# Side-chain swaps in a minibinder for a DUF952 protein

The target is a DUF952 domain-containing protein from Chitinophagaceae.

Target sequence: MIYHVLKKADWENALQQGVYKPASLSTEGFIHASKATQVAGVLQRYFKNEKDLLLLHINEHALLEPFTYEFSESVNDEFPHIFGPMNLDAVINVEPI

Starting binder sequence: GKVILKPKLDIQYDENGEPKAFVITVEVILPSGKKYKHYFIWKKGKEPRYLSSGADEPVKLDKKKPFNFTLEEILKIYEEYVNAVKKKYGQ

Here is the predicted structure of the unmutated complex.
């Protein structure tokens, strides 16, 4: 199980389009994801004072695009990166946070 | 100076235990400590994709086509890709 934090509006847009394509796909070539233990840190570092957030629970084995774990020296831990658009049927739960 | 390469291969399998996708990551550490990454990305039925992190263009292999890879073929591509990255950095 891997996780992704996003704005509610971005998830609503993905539901309309039938696929999730965040800006990081264009700028970095992948979607940032997290292990369960990393979610709190992600919220603190990148989503401080942000409202209307959702936490996607993703079955990584249902992803149509490849993923790998990559080391982040700034956090000293490995993070999952998804190398393509995310198919919505890989999302098994959407949690307000 | 000496360049350090840290290659990694991650394979994803389908329900029948056959490869469905893989990512080769080669981290390159220059003598200055500067780091780059080169990626070879494949999923079943598609042509390979290439990415790099940093200012460099991605290292690419010639003669690519969409097809299903066996594990033996993936291991050969892994060695070939690592060697292509070594060659780009004079190793």
């Amino acid at each position: 199980m891997i996780y992704h934090v996003l704005k509610k509006a971005d998830w609503e847009n993905a539901l309309q389009q039938g696929v999730y394509k965040p800006a990081s796909l264009s700028t970095e070539g992948f979607i940032h994801a997290s292990k369960a233990t990393q979610v709190a840190g992600v919220l603190q570092r990148y989503f401080k004072n942000e409202k209307d957030l959702l936490l996607l629970h993703i079955n990584e084995h249902a992803l149509l695009e490849p993923f790998t774990y990559e080391f982040s020296e700034s956090v000293n831990d490995e993070f999952p990166h998804i190398f393509g658009p995310m198919n919505l049927d890989a999302v098994i739960n959407v949690e307000p946070i | 100076g000496k360049v350090i390469l840290k290659p990694k291969l991650d394979i994803q399998y389908d329900e029948n235990g056959e490869p469905k996708a893989f990512v080769i990551t080669v981290e390159v550490i220059l003598p200055s400590g500067k780091k780059y990454k080169h990626y070879f990305i494949w999923k079943k039925g598609k042509e390979p994709r290439y990415l790099s992190s940093g200012a460099d263009e991605p290292v690419k292999l010639d003669k690519k086509k969409p097809f299903n890879f066996t594990l033996e073929e993936i291991l050969k591509i892994y060695e070939e890709y690592v060697n292509a990255v070594k060659k780009k950095y004079g190793q």

All structures and binding changes here come from a computer model's assessment of each variant's interface, not from measurement.

## 1. Q12M + V23Y

The binder's Q12 rests on target F67, and its V23 on target T68 and F83. What happens with methionine and tyrosine in their places?

The candidate is predicted to bind more weakly, so the starting design remains the parent sequence. The model cannot place it reliably. Tyrosine may be too bulky for the valine's space, though either swap could be responsible.

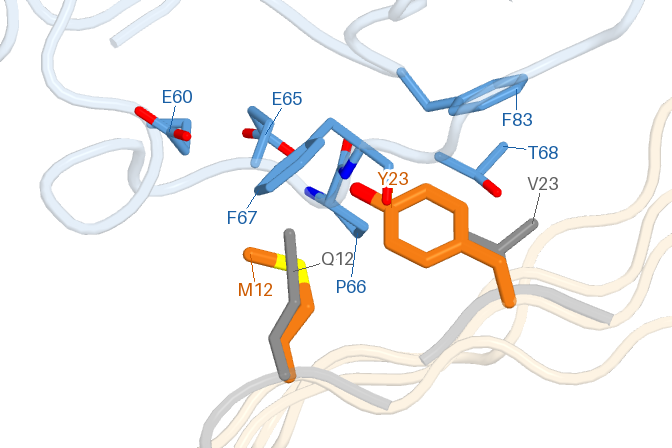
V23Y and Q12M are laid onto the earlier design's pose near target F67, T68 and F83, with old side chains gray, new ones orange and target residues blue. Dashes in these pictures mark polar contacts in a single prediction; the discussion ignores those that don't recur across predictions.

## 2. Q12N + K76E

Binder Q12 lies against target F67, while K76, in the binder's helix, has no lasting target contact. How does a shorter amide fare alongside a distant charge reversal?

The modelled interface improves, and both swaps enter the parent sequence. N12 still touches target F67 and now hydrogen-bonds to its backbone. The shorter side chain plausibly positions the amide better, although E76, still without contacts, may contribute.

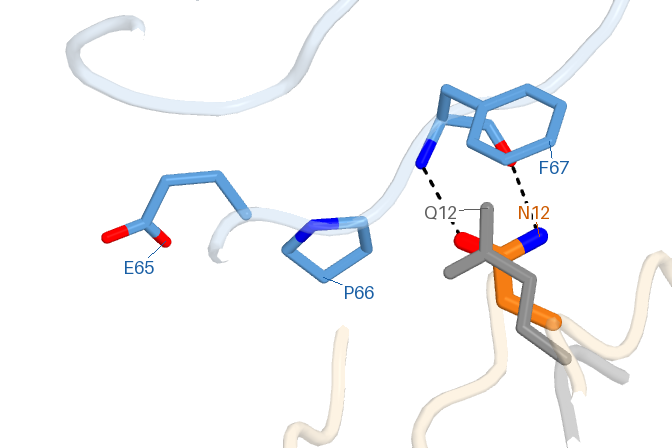
Q12N is shown with target E65, P66 and F67.

## 3. K20E + A21R

On the binder's second strand, K20 hydrogen-bonds to the backbone of target H61 and L63, and A21 sits against target P66. What follows from charging these positions differently?

Predicted binding is far weaker, and both swaps are dropped. No dependable pose emerges. Glutamate cannot donate lysine's hydrogen bonds, and arginine may crowd the proline.

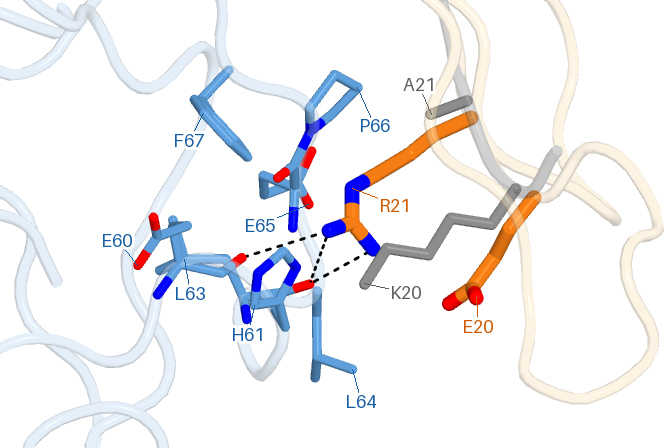
A21R and K20E appear near target H61, L63 and P66.

## 4. N12Q + I41P

Binder N12 bonds to the backbone of target F67, and I41, on the third strand, touches target P66 and F83. What do a return to glutamine and a new proline do?

The modelled interface deteriorates, so the parent sequence stays. The binding pose is uncertain. Glutamine probably gives up the asparagine's bond, while proline, lacking a backbone NH, may disturb the sheet.

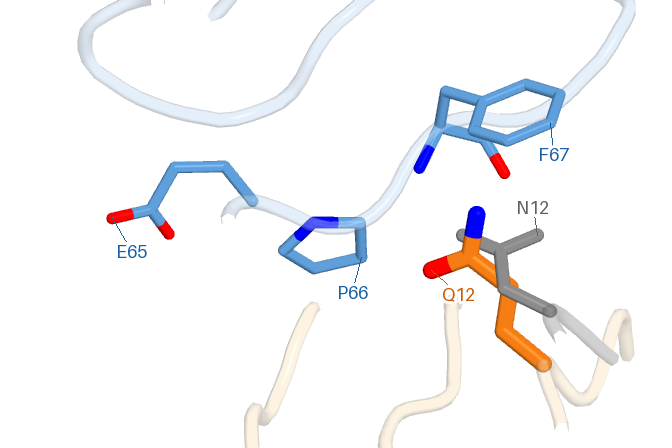
N12Q is drawn beside target E65, P66 and F67.

## 5. K20I + Y39N

Binder K20 bonds to target H61 and L63, while Y39 hydrogen-bonds to target E70 and lies against both E70 and F83. How do isoleucine and asparagine compare?

This candidate is predicted to bind much more weakly and is discarded. Its placement is unresolved, but isoleucine has no side-chain donor, and asparagine probably cannot span the two residues that tyrosine reaches.

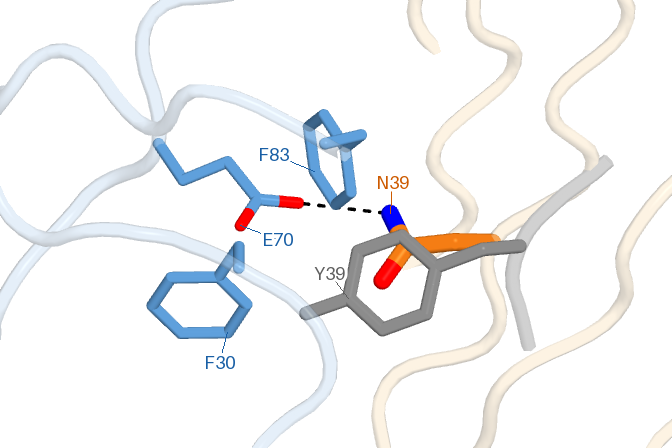
Y39N is shown with target F30, E70 and F83.

## 6. T25R + I41P

Binder T25 only grazes target E70, and I41 contacts target P66 and F83. What results from pairing arginine with proline?

Weaker binding is predicted, leaving the parent sequence unchanged. R25 nevertheless forms a salt bridge with target E70, and P41 keeps both of the isoleucine's partners. The contacts do not explain the loss, but proline may strain the strand, which would also fit candidate 4.

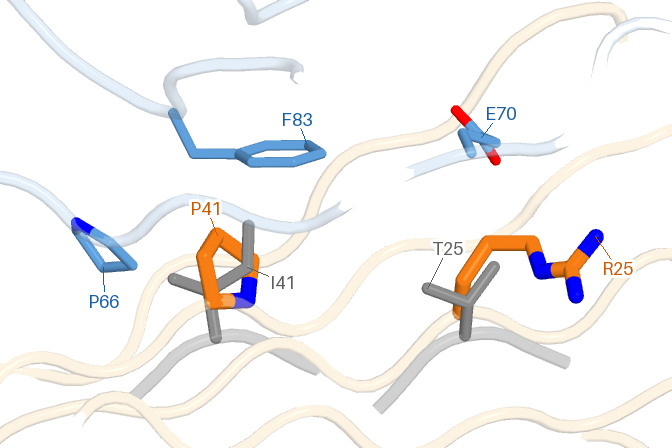
I41P and T25R appear with target P66, E70 and F83.

## 7. P19L + K46R

Neither P19 nor K46, both in binder loops, holds a steady contact with the target. Does changing them matter?

The candidate is predicted to bind more tightly and becomes the parent sequence. The new residues make no steady contacts either, but binder Y13 gains a backbone hydrogen bond with target H61, binder E15 settles against H61, and binder K20 reaches the backbone of target E60. Removing the proline may let its loop adjust, though neither swap is tested alone.

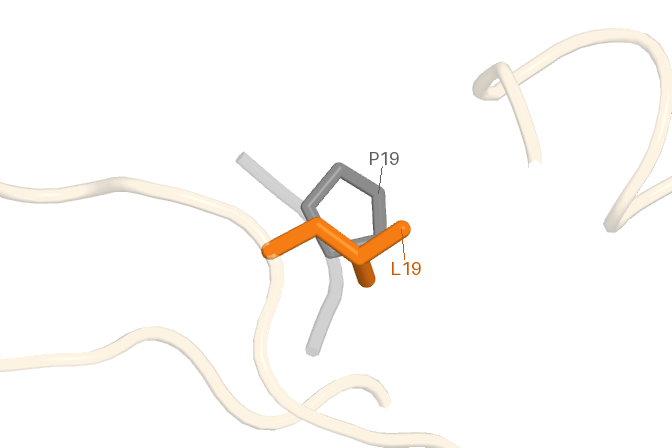
P19L is shown, with no target residue close enough to draw.

## 8. L51K + Y78M

L51, on the binder's fourth strand, leans on target G29 and F83, while the binder's helical Y78 has no regular contact. What do lysine and methionine bring?

The modelled interface improves, and both swaps are carried forward. K51 keeps the leucine's contacts and adds a hydrogen bond to the backbone of target E28, although binder V23 loses target F83. Lysine seems to offer both a nonpolar stem and a donor tip. Binder M78 makes no steady contact, and its share is unknown.

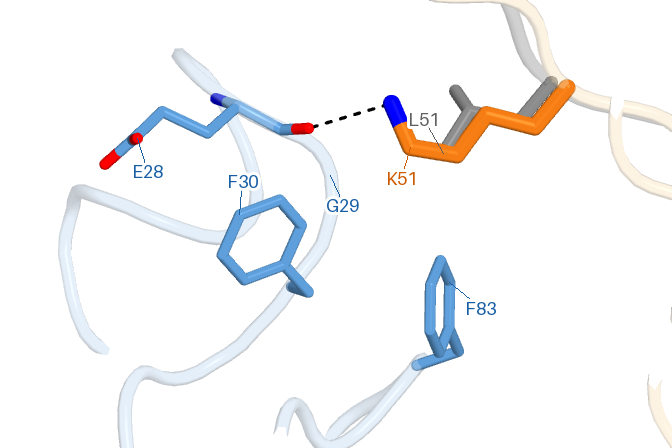
L51K is drawn with target E28, G29, F30 and F83.

## 9. T25L + S53I

Binder T25 brushes target T68 and E70, and S53 has no stable partner on the target. What is the effect of making both hydrophobic?

Predicted binding is about the same, so neither swap is kept. L25 rests on target E70, while I53 finds no partner. Binder D10 and E15 gain hydrogen bonds to target Y69 and N59, and binder V23 regains target F83, but binder K51 leaves target G29. These changes may offset one another.

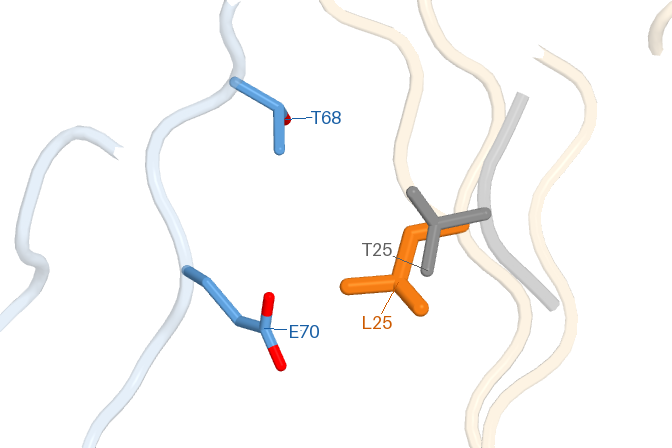
T25L appears beside target T68 and E70.

## 10. K43R + K51M

Binder K43 forms a salt bridge with target E65 and touches P66, while binder K51 contacts target E28, G29 and F83. How do arginine and methionine serve here?

The modelled interface is essentially unchanged, and the parent sequence stands. R43 preserves the salt bridge and lies along target L64 and E65. M51 retains target G29 and F83 without bonding to E28, suggesting that this bond is dispensable or compensated for.

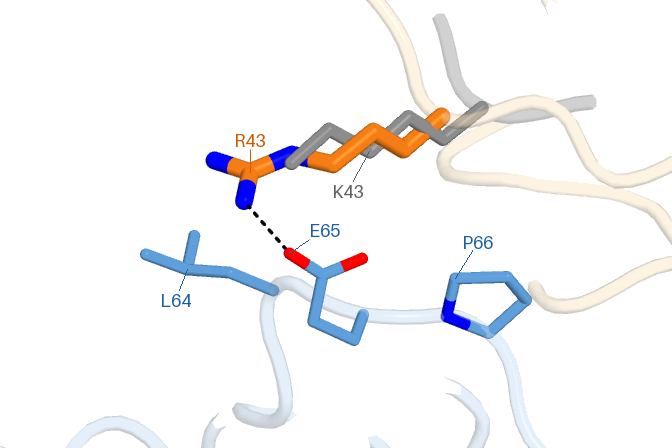
K43R is shown with target L64, E65 and P66.

## 11. R49L + K51L

Binder R49 pairs with target E65 and bonds to the backbone of F83, and binder K51 bonds to target E28 while touching G29 and F83. What if both become leucine?

The modelled interface deteriorates sharply, and the swaps are rejected. L49 merely skims target F83, while L51 keeps only the packing. Binder R46 replaces K43 as a partner for target E65. Since methionine at 51 is tolerated in candidate 10, losing R49 is the likelier cause.

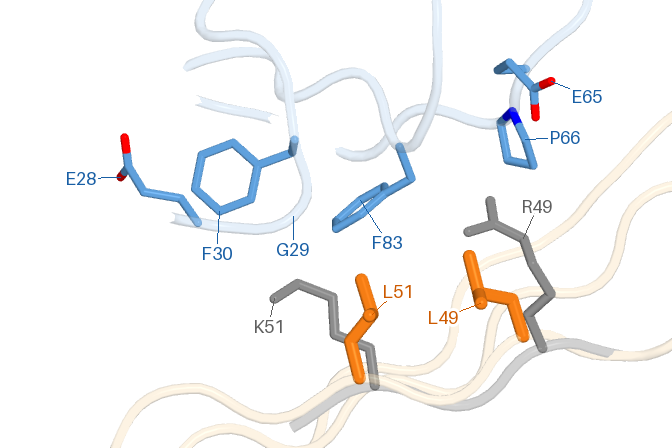
K51L and R49L appear with target E28, G29, E65 and F83.

## 12. Y13W + D14L

Binder Y13 uses its backbone to hydrogen-bond with target H61, which binder D14 hardly touches. How do tryptophan and leucine fare?

The candidate is predicted to bind more weakly and is set aside. Both new residues only brush target H61, and the hydrogen bond is gone. The larger side chains may shift the binder's backbone at this turn.

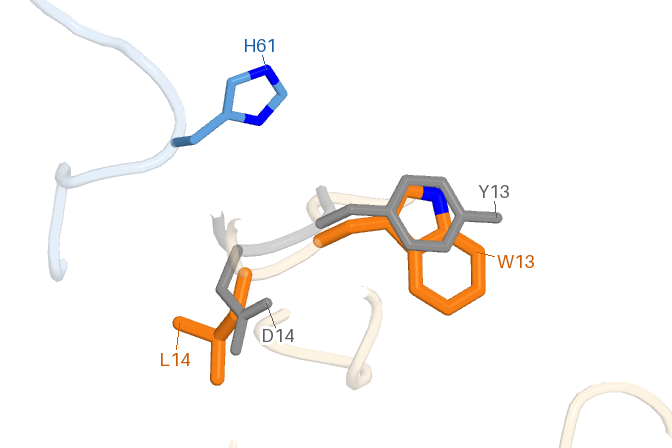
Y13W and D14L are drawn near target H61.

## 13. K20T + K43Y

Binder K20 bonds to the backbone of target E60, H61 and L63, and binder K43 contacts target E65 and P66. What comes of trading both lysines for neutral residues?

Much weaker binding is predicted, so the parent sequence is retained. T20, probably too short, makes no lasting contact. Y43 bonds to the backbone of target L63 and covers L64, E65 and P66, while binder R46 pairs with E65. These gains apparently cannot make up for what the lysines supplied.

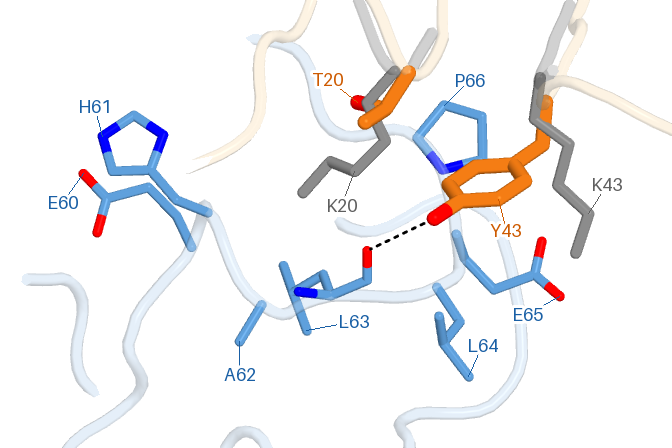
K43Y and K20T are shown along target residues E60 to P66.

## 14. T25L + F69V

Binder T25 makes only glancing contact with target T68 and E70, and F69, in a binder loop, has no steady contact. What do leucine and valine do together?

Binding is predicted to be tighter, and both swaps join the parent sequence. L25 lies against target E70, and the binder's D10, E15 and V23 gain the same contacts as in candidate 9. This time binder K51 keeps target G29. Because T25L brings no net gain in that earlier pairing, V69 may help indirectly, or S53I may have masked a benefit.

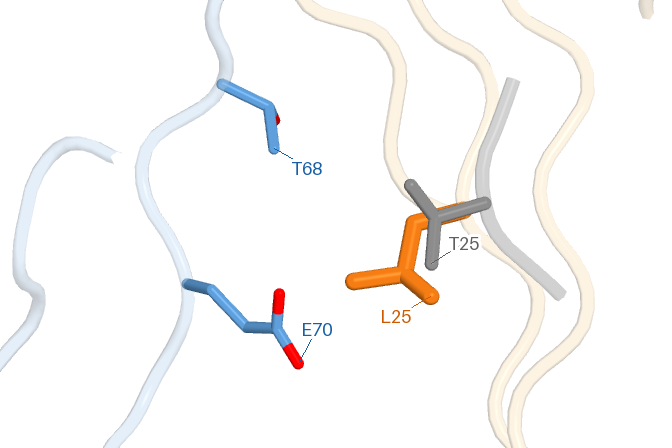
T25L is drawn with target T68 and E70.

## 15. K35H + K43E

Binder K35 forms a salt bridge with target E73, while binder K43 pairs with target E65, bonds to L64 and touches P66. How does the interface respond to histidine and glutamate?

The model predicts far weaker binding, and neither swap survives. H35 scarcely reaches target E73. E43 still touches target P66 but puts a negative charge beside E65. Two attractions are lost and a repulsion appears, which probably explains the drop.

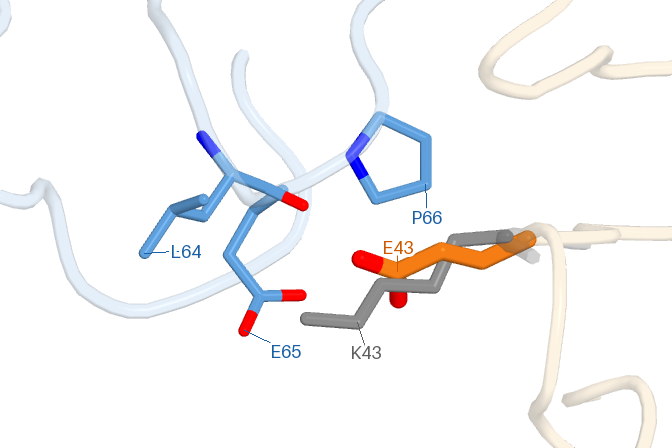
K43E appears with target L64, E65 and P66.

## 16. I41F + K43P

Binder I41 sits on target P66 and F83, and binder K43 engages target L64, E65 and P66. What changes with phenylalanine and proline?

Predicted binding holds roughly level, and the parent sequence stays. F41 keeps both partners, while P43 touches only target P66. Binder R46 takes over the backbone bond to target L64, which may cushion the loss. The salt bridge from position 43 therefore seems optional in this setting.

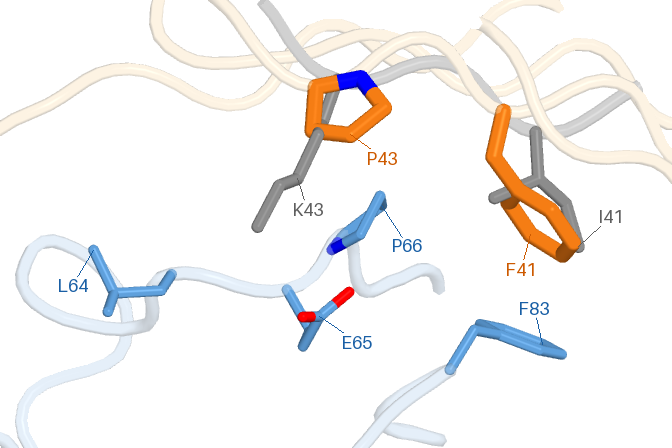
I41F and K43P are shown with target L64, E65, P66 and F83.

## 17. K8L + R49F

Binder K8 hydrogen-bonds to the backbone of target Y69, and binder R49 links target E65 and F83. What happens when both turn hydrophobic?

The modelled interface deteriorates greatly, so the candidate is dropped. L8 just grazes target T68 and Y69, F49 has no steady contact, and binder K43 loses its bond to target L64. Neither new side chain can donate a hydrogen bond. As in candidate 11, losing R49 looks costly, though K8L may add to the damage.

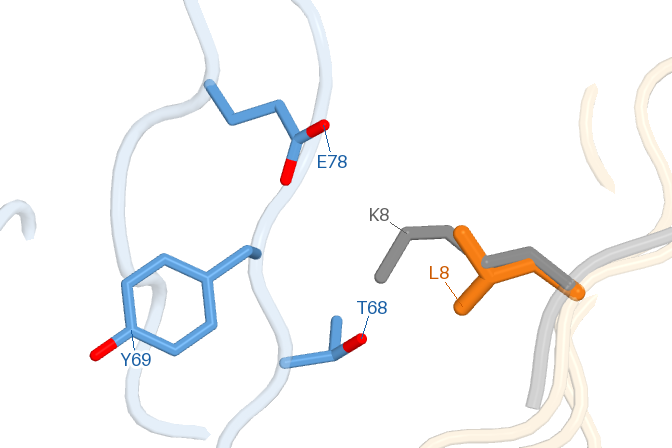
K8L is drawn near target T68, Y69 and E78.

## 18. Y13H + V23F

The backbone of binder Y13 bonds to target H61, and binder V23 touches target T68 and F83. How do histidine and phenylalanine compare?

This pair is predicted to bind far more weakly and is not adopted. H13 keeps the bond, and F23 spreads over target P66, F67, T68 and F83, but binder D10 loses its bond to target Y69. Despite its extra contacts, the ring may wedge the surfaces apart, as tyrosine may in candidate 1.

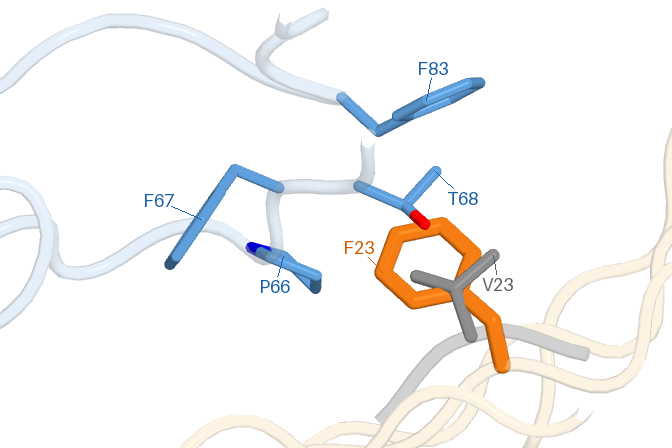
V23F appears with target P66, F67, T68 and F83.

## 19. D14N + K20H

Binder D14 skims target H61, while binder K20 bonds to the backbone of target E60, H61 and L63. What do asparagine and histidine change?

The modelled interface is about as good as before, and the parent sequence is kept. N14 still skims target H61, and H20 only brushes target L63 and L64. A new backbone-to-backbone bond between binder E15 and target H61 may compensate, so the lysine's bonds do not appear indispensable.

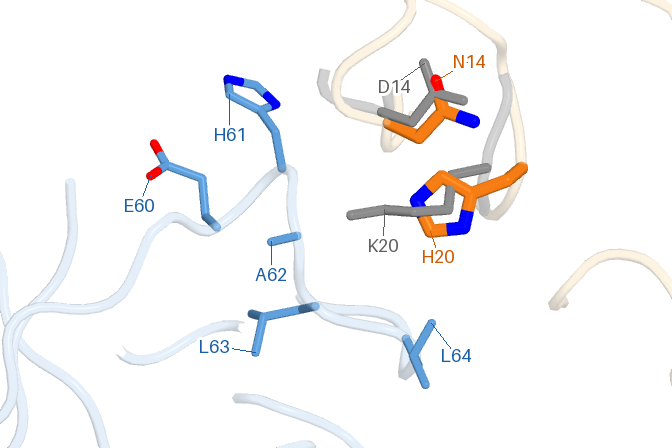
K20H and D14N are shown near target residues E60 to L64.

## What the predictions favor

The best design is candidate 14, which carries Q12N + P19L + T25L + K46R + L51K + F69V + K76E + Y78M. It is predicted to bind far more tightly than the starting design, with a confidently modelled interface.

Final binder sequence: GKVILKPKLDINYDENGELKAFVILVEVILPSGKKYKHYFIWKKGREPRYKSSGADEPVKLDKKKPFNVTLEEILEIMEEYVNAVKKKYGQ

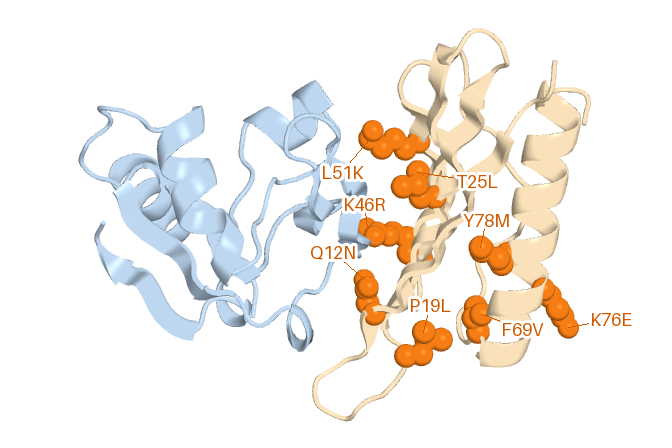
The final complex shows the target in pale blue and the binder in pale orange, with side chains that differ from the start as orange spheres.

Every swap was tested with a partner, so individual preferences remain inferences. The predictions favor hydrogen-bond donors that reach the target's exposed backbone: binder K8 to Y69, N12 to F67, R49 to F83, and K20 to E60, H61 and L63. Both candidates that replace R49 fare much worse. Lysine is the best-supported choice at 20, where only histidine, paired with D14N, holds level. Binder Y13 and E15 add contacts around target H61.

Over target P66, T68 and F83, the model favors a compact nonpolar patch of binder A21, V23 and I41, flanked by Y39. Phenylalanine appears tolerable at 41. Position 51 suits a long side chain resting on target G29 and F83, with lysine also reaching E28.

Positive charge suits the target's glutamates: binder K35 faces E73, K37 faces E70, and K43, R46 and R49 share E65. The predictions argue against an acid at binder position 43, aromatic rings at 23, proline at 41, and hydrophobic replacements for the donors at 20 and 49.